Interviewer: The target is a ChrR-like cupin domain-containing protein from Alphaproteobacteria: MKTYPFDDRAIAWRTIDGFDHASYAILSVDEHARIVDLLLKFAANERVALHRHGADYRTLVLQGELRIYRPDGTLKEVRPVGSYVAGRAGGEPHTEGGGDQDAIVYFTNRNIDGPIYEILDEDHTVVATFGLPEFQALYNAQAEAVA

The starting binder is a nanobody: QVQLVESGGGLVQAGGSLRLSCAASGRFLRFMALGWFRQAPGKEREIVGAISPFTDTTYYADSVRGRVTISRDYAQNTVYLQMNSLKPEDTAVYYCAAMPSFSDDEEELEKKVVYWGQGTQVTVSS

This is the structural model for those sequences.
Amino acid sequence: MKTYPFDDRAIAWRTIDGFDHASYAILSVDEHARIVDLLLKFAANERVALHRHGADYRTLVLQGELRIYRPDGTLKEVRPVGSYVAGRAGGEPHTEGGGDQDAIVYFTNRNIDGPIYEILDEDHTVVATFGLPEFQALYNAQAEAVA
Amino acid sequence: QVQLVESGGGLVQAGGSLRLSCAASGRFLRFMALGWFRQAPGKEREIVGAISPFTDTTYYADSVRGRVTISRDYAQNTVYLQMNSLKPEDTAVYYCAAMPSFSDDEEELEKKVVYWGQGTQVTVSS
């Protein structure tokens, strides 16, 4: 019997120069409901930039495992496939990445009022934010990418 | 770390035009709002204008509105300030600035600046 744990062949993964070790597919941006839904694929054995959540969110791990790290680089948590987590805005900064394989994670960002993500540098200075306007621009750019 | 390097300053006659460039580099540059500030001798630094990431929404201070245009070239990592109908009061050192987010509130914009350029002198003769 042939099985597929999660088939992402129909997903048009996108990357952004400067946001290393993850690719994304934005599923919806609803400015009225203040909700942004996306898929993220985290590279195996890597970590994205240090960040903090500015909006409430839910995650579901679709493939692999998601590893969560504290700012000092120590492992905080491992979320295996099937893990569902509800997170709140305003928690401690962290990074995440895939395990021994890429991790694919569904994110829904909700109750958005201002930034969804704040990106931090090595001194923990906020150097970039992503909110509804930024996600809307990225979402619109996906429609221009015709294979 | 973001680095910002201005160029294109110089001497110009009143009524003339000048285009300033800011060559920017850094890991998160593409996600940052960019802006131009200026400081005339003996005065406080003031906003000229700013441009948002992605949407390229612009803000211009009232003193320059209608006479300047900010534009952004993502492929060259450069932000431009096109200044037209220059007046002697536009004489100042012009600074490129990077901020984590855009706002059309002048007080919020200056407080948000996390990186400054070295500045370029613009002198407008009468």

Where do they meet?

Designer: The site spans the target's loop from I16 to F19, A49, the strands and loop from I119 to F130, and helical E134, A137 and L138. The nanobody reaches it with CDR1, CDR2 and CDR3. Numbering is sequential along each chain. All structures and binding effects here are computed estimates, not measurements.

Interviewer: What happens to binding with R to N at position 27?

Designer: R27, in CDR1, only grazes the target's G18, D20 and A49. Predicted binding decreases, and the design has no reliable placement on the target. The lost length or positive charge may matter near acidic D20.

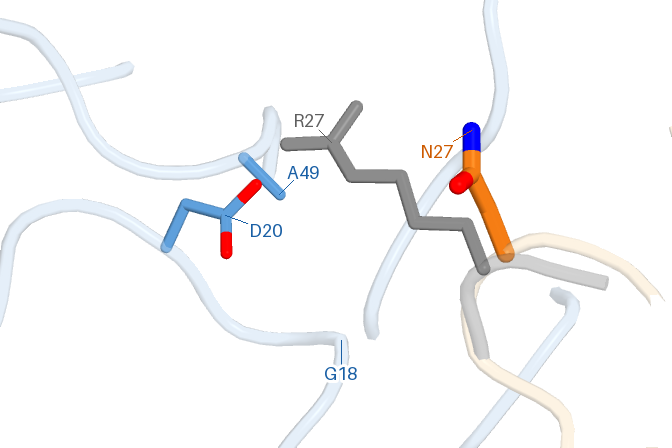
R to N at binder position 27, with the old side chain gray, the new one orange, and target G18, D20 and A49 blue. Dashes in these pictures mark polar contacts in a single prediction; the text goes by what most predictions agree on, which may be fewer bonds.

Interviewer: What's the verdict on F to K at position 28?

Designer: F28, also in CDR1, rests against the target's A49, I119 and V127. The prediction is unfavorable: weaker binding, with no dependable pose. A charged lysine probably suits this nonpolar patch poorly.

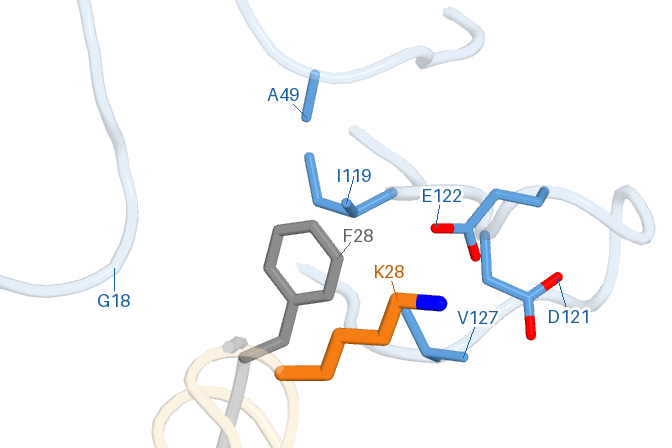
F to K at position 28, overlaid on the earlier pose, near target A49, I119 and V127.

Interviewer: Evaluate F to R at position 54: better, worse or equivalent?

Designer: F54, in CDR2, lies against the target's F130, E134 and L138. The design is a worse predicted binder, and its position is uncertain. Arginine could in principle pair with E134, but hydrophobic contact with F130 and L138 seems more valuable.

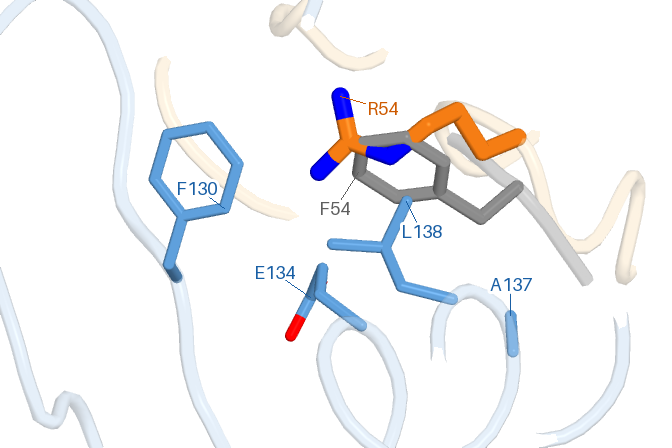
F to R at position 54, near target F130, E134 and L138.

Interviewer: What's the outcome of F to D at position 28?

Designer: This replaces the ring touching the target's A49, I119 and V127. A reduction in binding is predicted, without a trustworthy pose. Both charges now fare poorly here, suggesting that the patch needs a nonpolar partner.

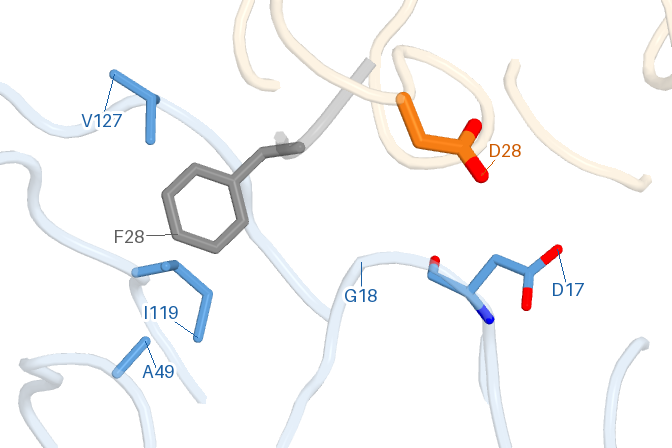
F to D at position 28, overlaid on the earlier pose, near target A49, I119 and V127.

Interviewer: Good or bad for binding: F to R at position 31?

Designer: F31, in CDR1, contacts the target's I16, G18, F19, A128 and F130. Neither good nor bad, by prediction. Arginine keeps I16 and F19, perhaps through its hydrocarbon stem, and the binder's F28 gains contact with F19, which may offset the losses.

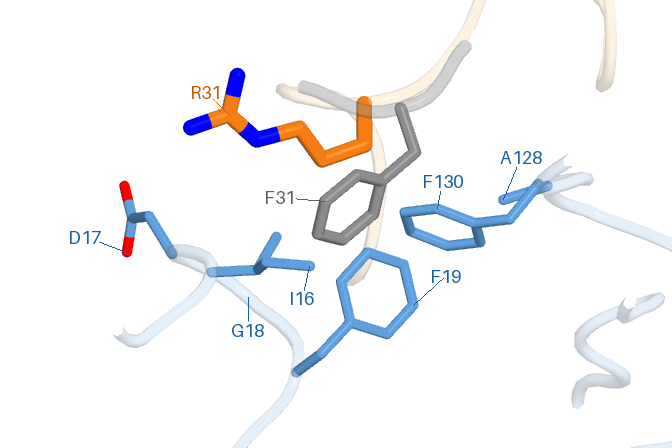
F to R at position 31, near target I16, F19 and F130.

Interviewer: Does F to T at position 31 bind better or worse than the best design so far?

Designer: That removes the same ring from among the target's I16, G18, F19, A128 and F130. Predicted binding is about the same. Threonine touches F19 and F130, and the binder's F28 again reaches F19, while its P100 loses a hydrogen bond to target T129. An aromatic ring seems dispensable here.

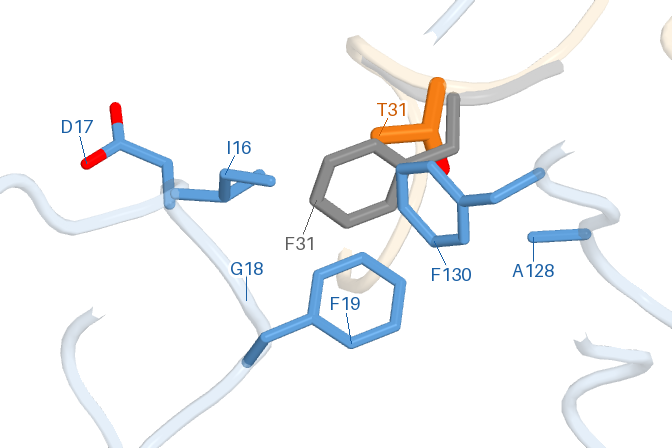
F to T at position 31, near target I16, F19 and F130.

Interviewer: What happens with Y to G at position 115?

Designer: Y115, in CDR3, leans on the target's V127. Predicted binding decreases, and no convincing pose emerges. Glycine offers no side chain to cover V127 and may also loosen the loop.

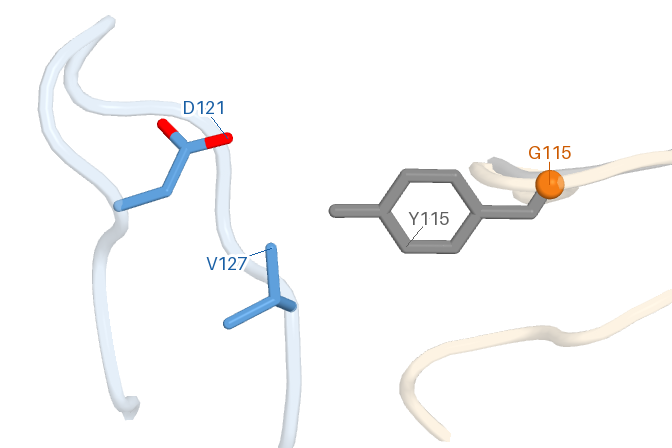
Y to G at position 115, near target D121 and V127.

Interviewer: And the verdict on K to L at position 112?

Designer: K112, in CDR3, has no lasting contact with the target. The prediction is indifferent: no real change. Leucine makes none either, so its hydrophobic surface presumably finds nothing on the target to cover.

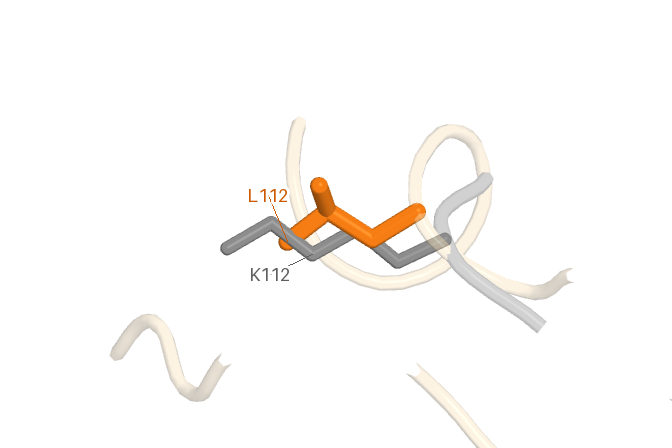
K to L at position 112, with no target residue close enough to draw.

Interviewer: How would you evaluate R to K at position 27?

Designer: R27 lightly brushes the target's G18, D20 and A49. Predicted binding is equivalent. Lysine holds no consistent contact, though the binder's F28 gains one with G18. Set beside asparagine, this suggests that a long, positive side chain helps. The starting design remains the best so far.

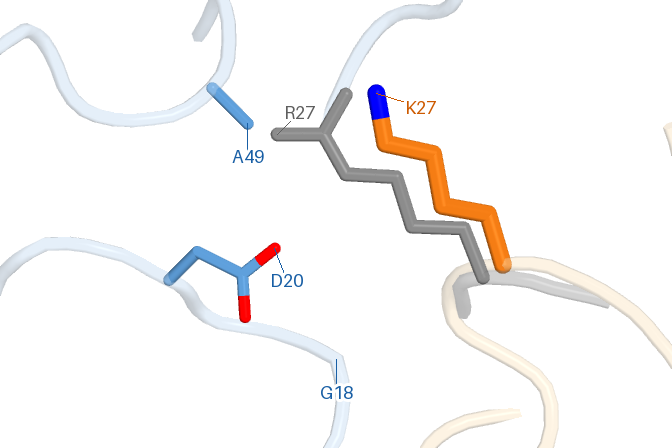
R to K at position 27, near target G18, D20 and A49.

Interviewer: What's the outcome of P to T at position 100?

Designer: P100, in CDR3, lies along the target's V126, V127 and A128, and its backbone hydrogen-bonds to T129. A large improvement is predicted, making this the best design so far. Threonine keeps that packing and the backbone-to-backbone bond, though another bond to T129 goes. The binder's S101 now hydrogen-bonds to T129, and its F28 reaches target D121. Threonine favors extended backbones and lacks proline's constraining ring, so it may settle better beside the target's strand.

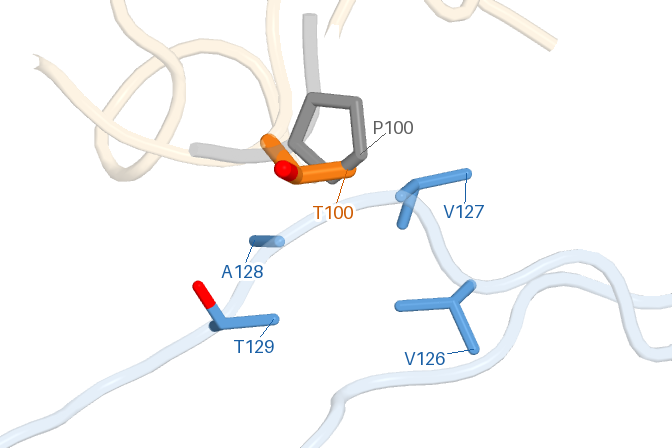
P to T at position 100, near target V126, V127, A128 and T129.

Interviewer: With T100 carried forward, is F to Y at position 31 good or bad?

Designer: Here F31 touches the target's I16, G18, F19 and F130. Bad for predicted binding. Tyrosine contacts I16, F19, A128 and F130 and hydrogen-bonds to the backbone of G18 and F19, so the contacts don't explain the drop. Possibly those bonds fail to repay burying a hydroxyl on a rigid ring.

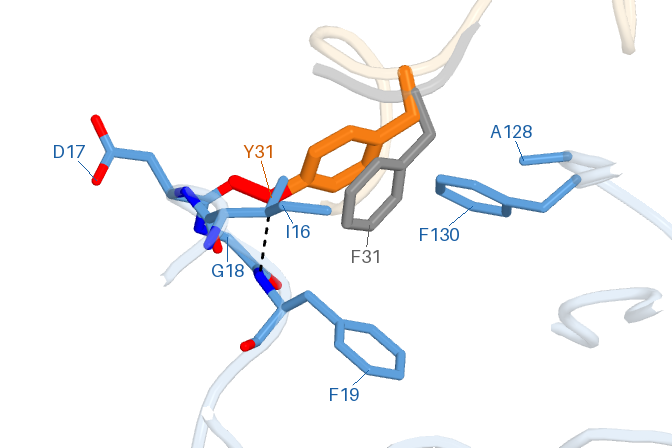
F to Y at position 31, near target I16, G18, F19, A128 and F130.

Interviewer: Is F to M at position 31 better or worse than the best design so far?

Designer: Again, the ring sits against the target's I16, G18, F19 and F130. Better: predicted binding improves greatly, and M31 is kept. Methionine touches F19, I119 and F130, although the binder's Y115 loses a hydrogen bond it had formed with target D121. A flexible, nonpolar chain may fit this hollow better than a rigid ring, charged arginine or short threonine, though the latter two were tested alongside P100.

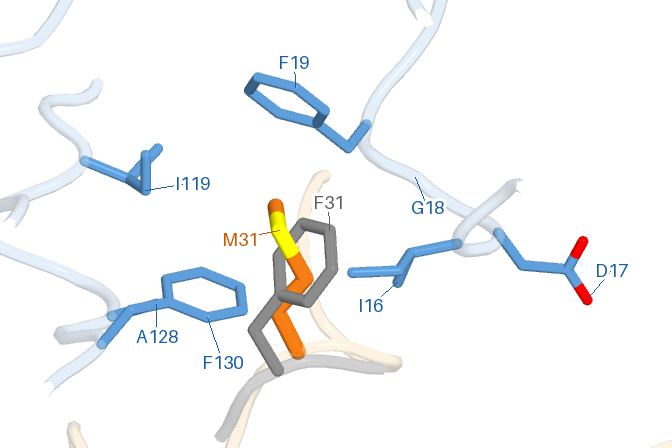
F to M at position 31, near target F19, I119 and F130.

Interviewer: What happens with F to L at position 54?

Designer: F54 now meets the target's I16, F130, E134 and L138. Predicted binding stays put, so F54 remains. Leucine keeps only E134 and L138. The binder's T55 loses target A137, while its Y115 regains the bond to D121. Given the arginine result, nonpolar character seems more important than the ring.

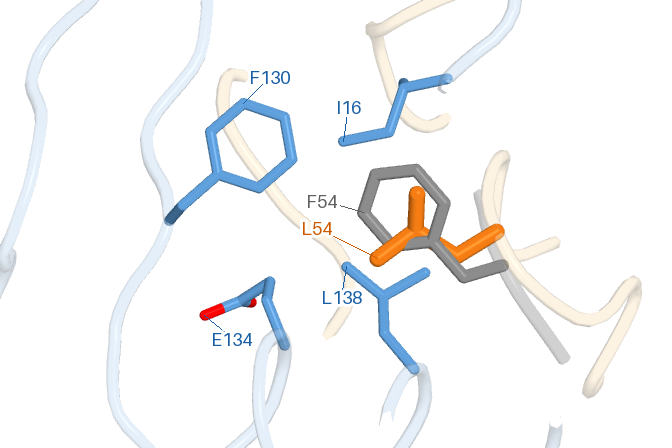
F to L at position 54, near target I16, F130, E134 and L138.

Interviewer: What's the verdict on R to F at position 30?

Designer: R30, in CDR1, lies against the target's D17. Unfavorable: binding is predicted to weaken. Phenylalanine still touches D17, but probably gives up a helpful attraction between opposite charges.

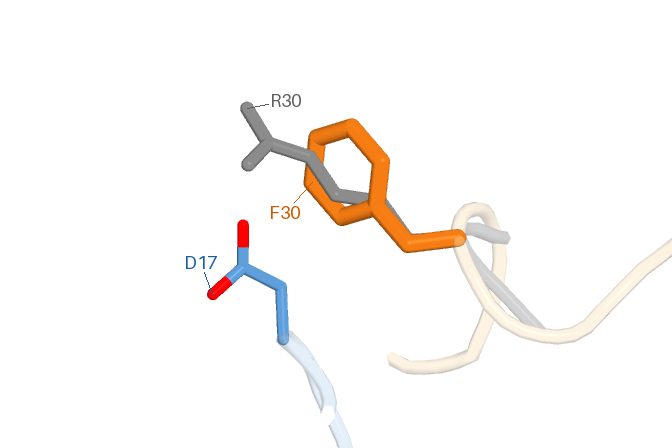
R to F at position 30, near target D17.

Interviewer: How do you evaluate T to D at position 55?

Designer: T55, in CDR2, touches the target's helix at A137. This is a better predicted binder and becomes the best design so far. Aspartate keeps that contact, and the binder's Y115 recovers its hydrogen bond to target D121. That bond also returned with L54 without a gain, so the contacts leave the reason unclear.

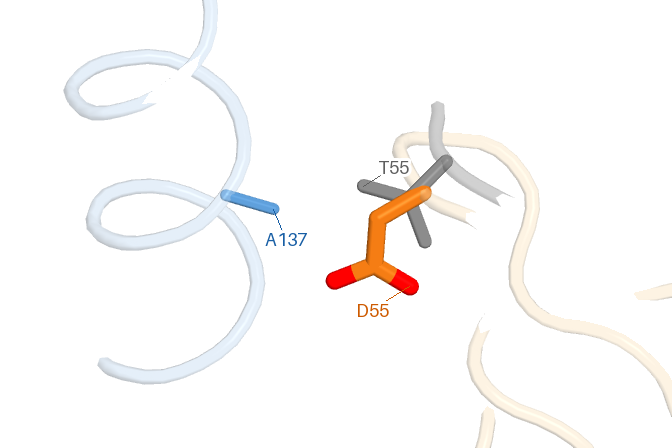
T to D at position 55, near target A137.

Interviewer: What's the outcome of F to V at position 28?

Designer: F28 now spans the target's A49, I119, D121 and V127. A reduction in predicted binding, so F28 stays. Valine reaches only V127, and the binder's Y115 loses its bond to D121. This patch apparently needs bulk as well as nonpolar character.

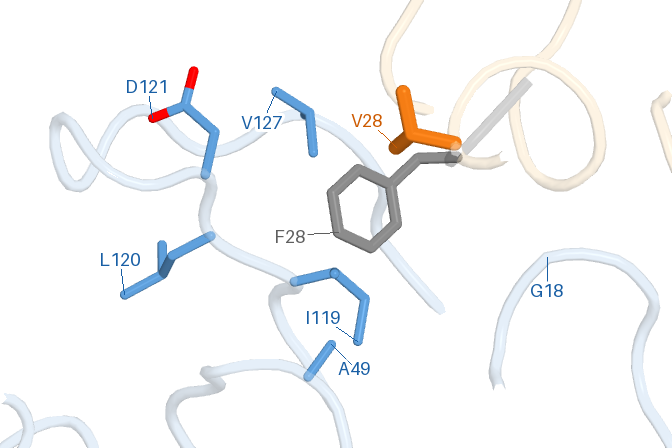
F to V at position 28, near target A49, I119, D121 and V127.

Interviewer: Which design is best overall?

Designer: The one combining the substitutions P to T at position 100, F to M at position 31 and T to D at position 55. Its predicted binding is far better than the start's, and its interface is modelled with confidence.

Its sequence is: QVQLVESGGGLVQAGGSLRLSCAASGRFLRMMALGWFRQAPGKEREIVGAISPFDDTTYYADSVRGRVTISRDYAQNTVYLQMNSLKPEDTAVYYCAAMTSFSDDEEELEKKVVYWGQGTQVTVSS

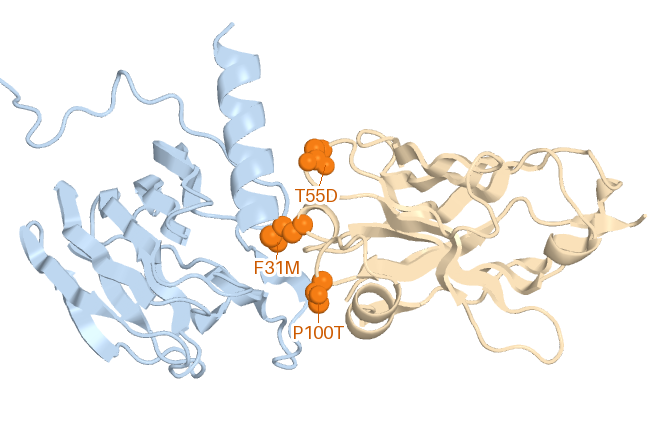
The final complex, with the target pale blue, the binder pale orange and the substituted side chains as orange spheres.

Interviewer: What does this target want from a binder?

Designer: The predictions favor a largely hydrophobic center. The binder's F28 supplies a large ring over target A49, I119 and V127, and its flexible M31 ends up against I16, F19 and F130. Position 54 needs a nonpolar side chain, F or L, toward target L138, with D preferred to T at neighboring 55.

Along the target's strand, they favor T100, which hydrogen-bonds to T129 together with the binder's S101. The binder's Y115 covers target V127 and bonds to D121, while its M32 and V114 also touch V127, though neither was varied. At the rim, long positive side chains suit the target's acidic residues: binder R30 meets D17, and R27 forms a salt bridge with E122 in the final model.

They disfavor charge or a small side chain at binder position 28, arginine at 54, tyrosine at 31, glycine at 115, and giving up the positive charge at 27 or 30.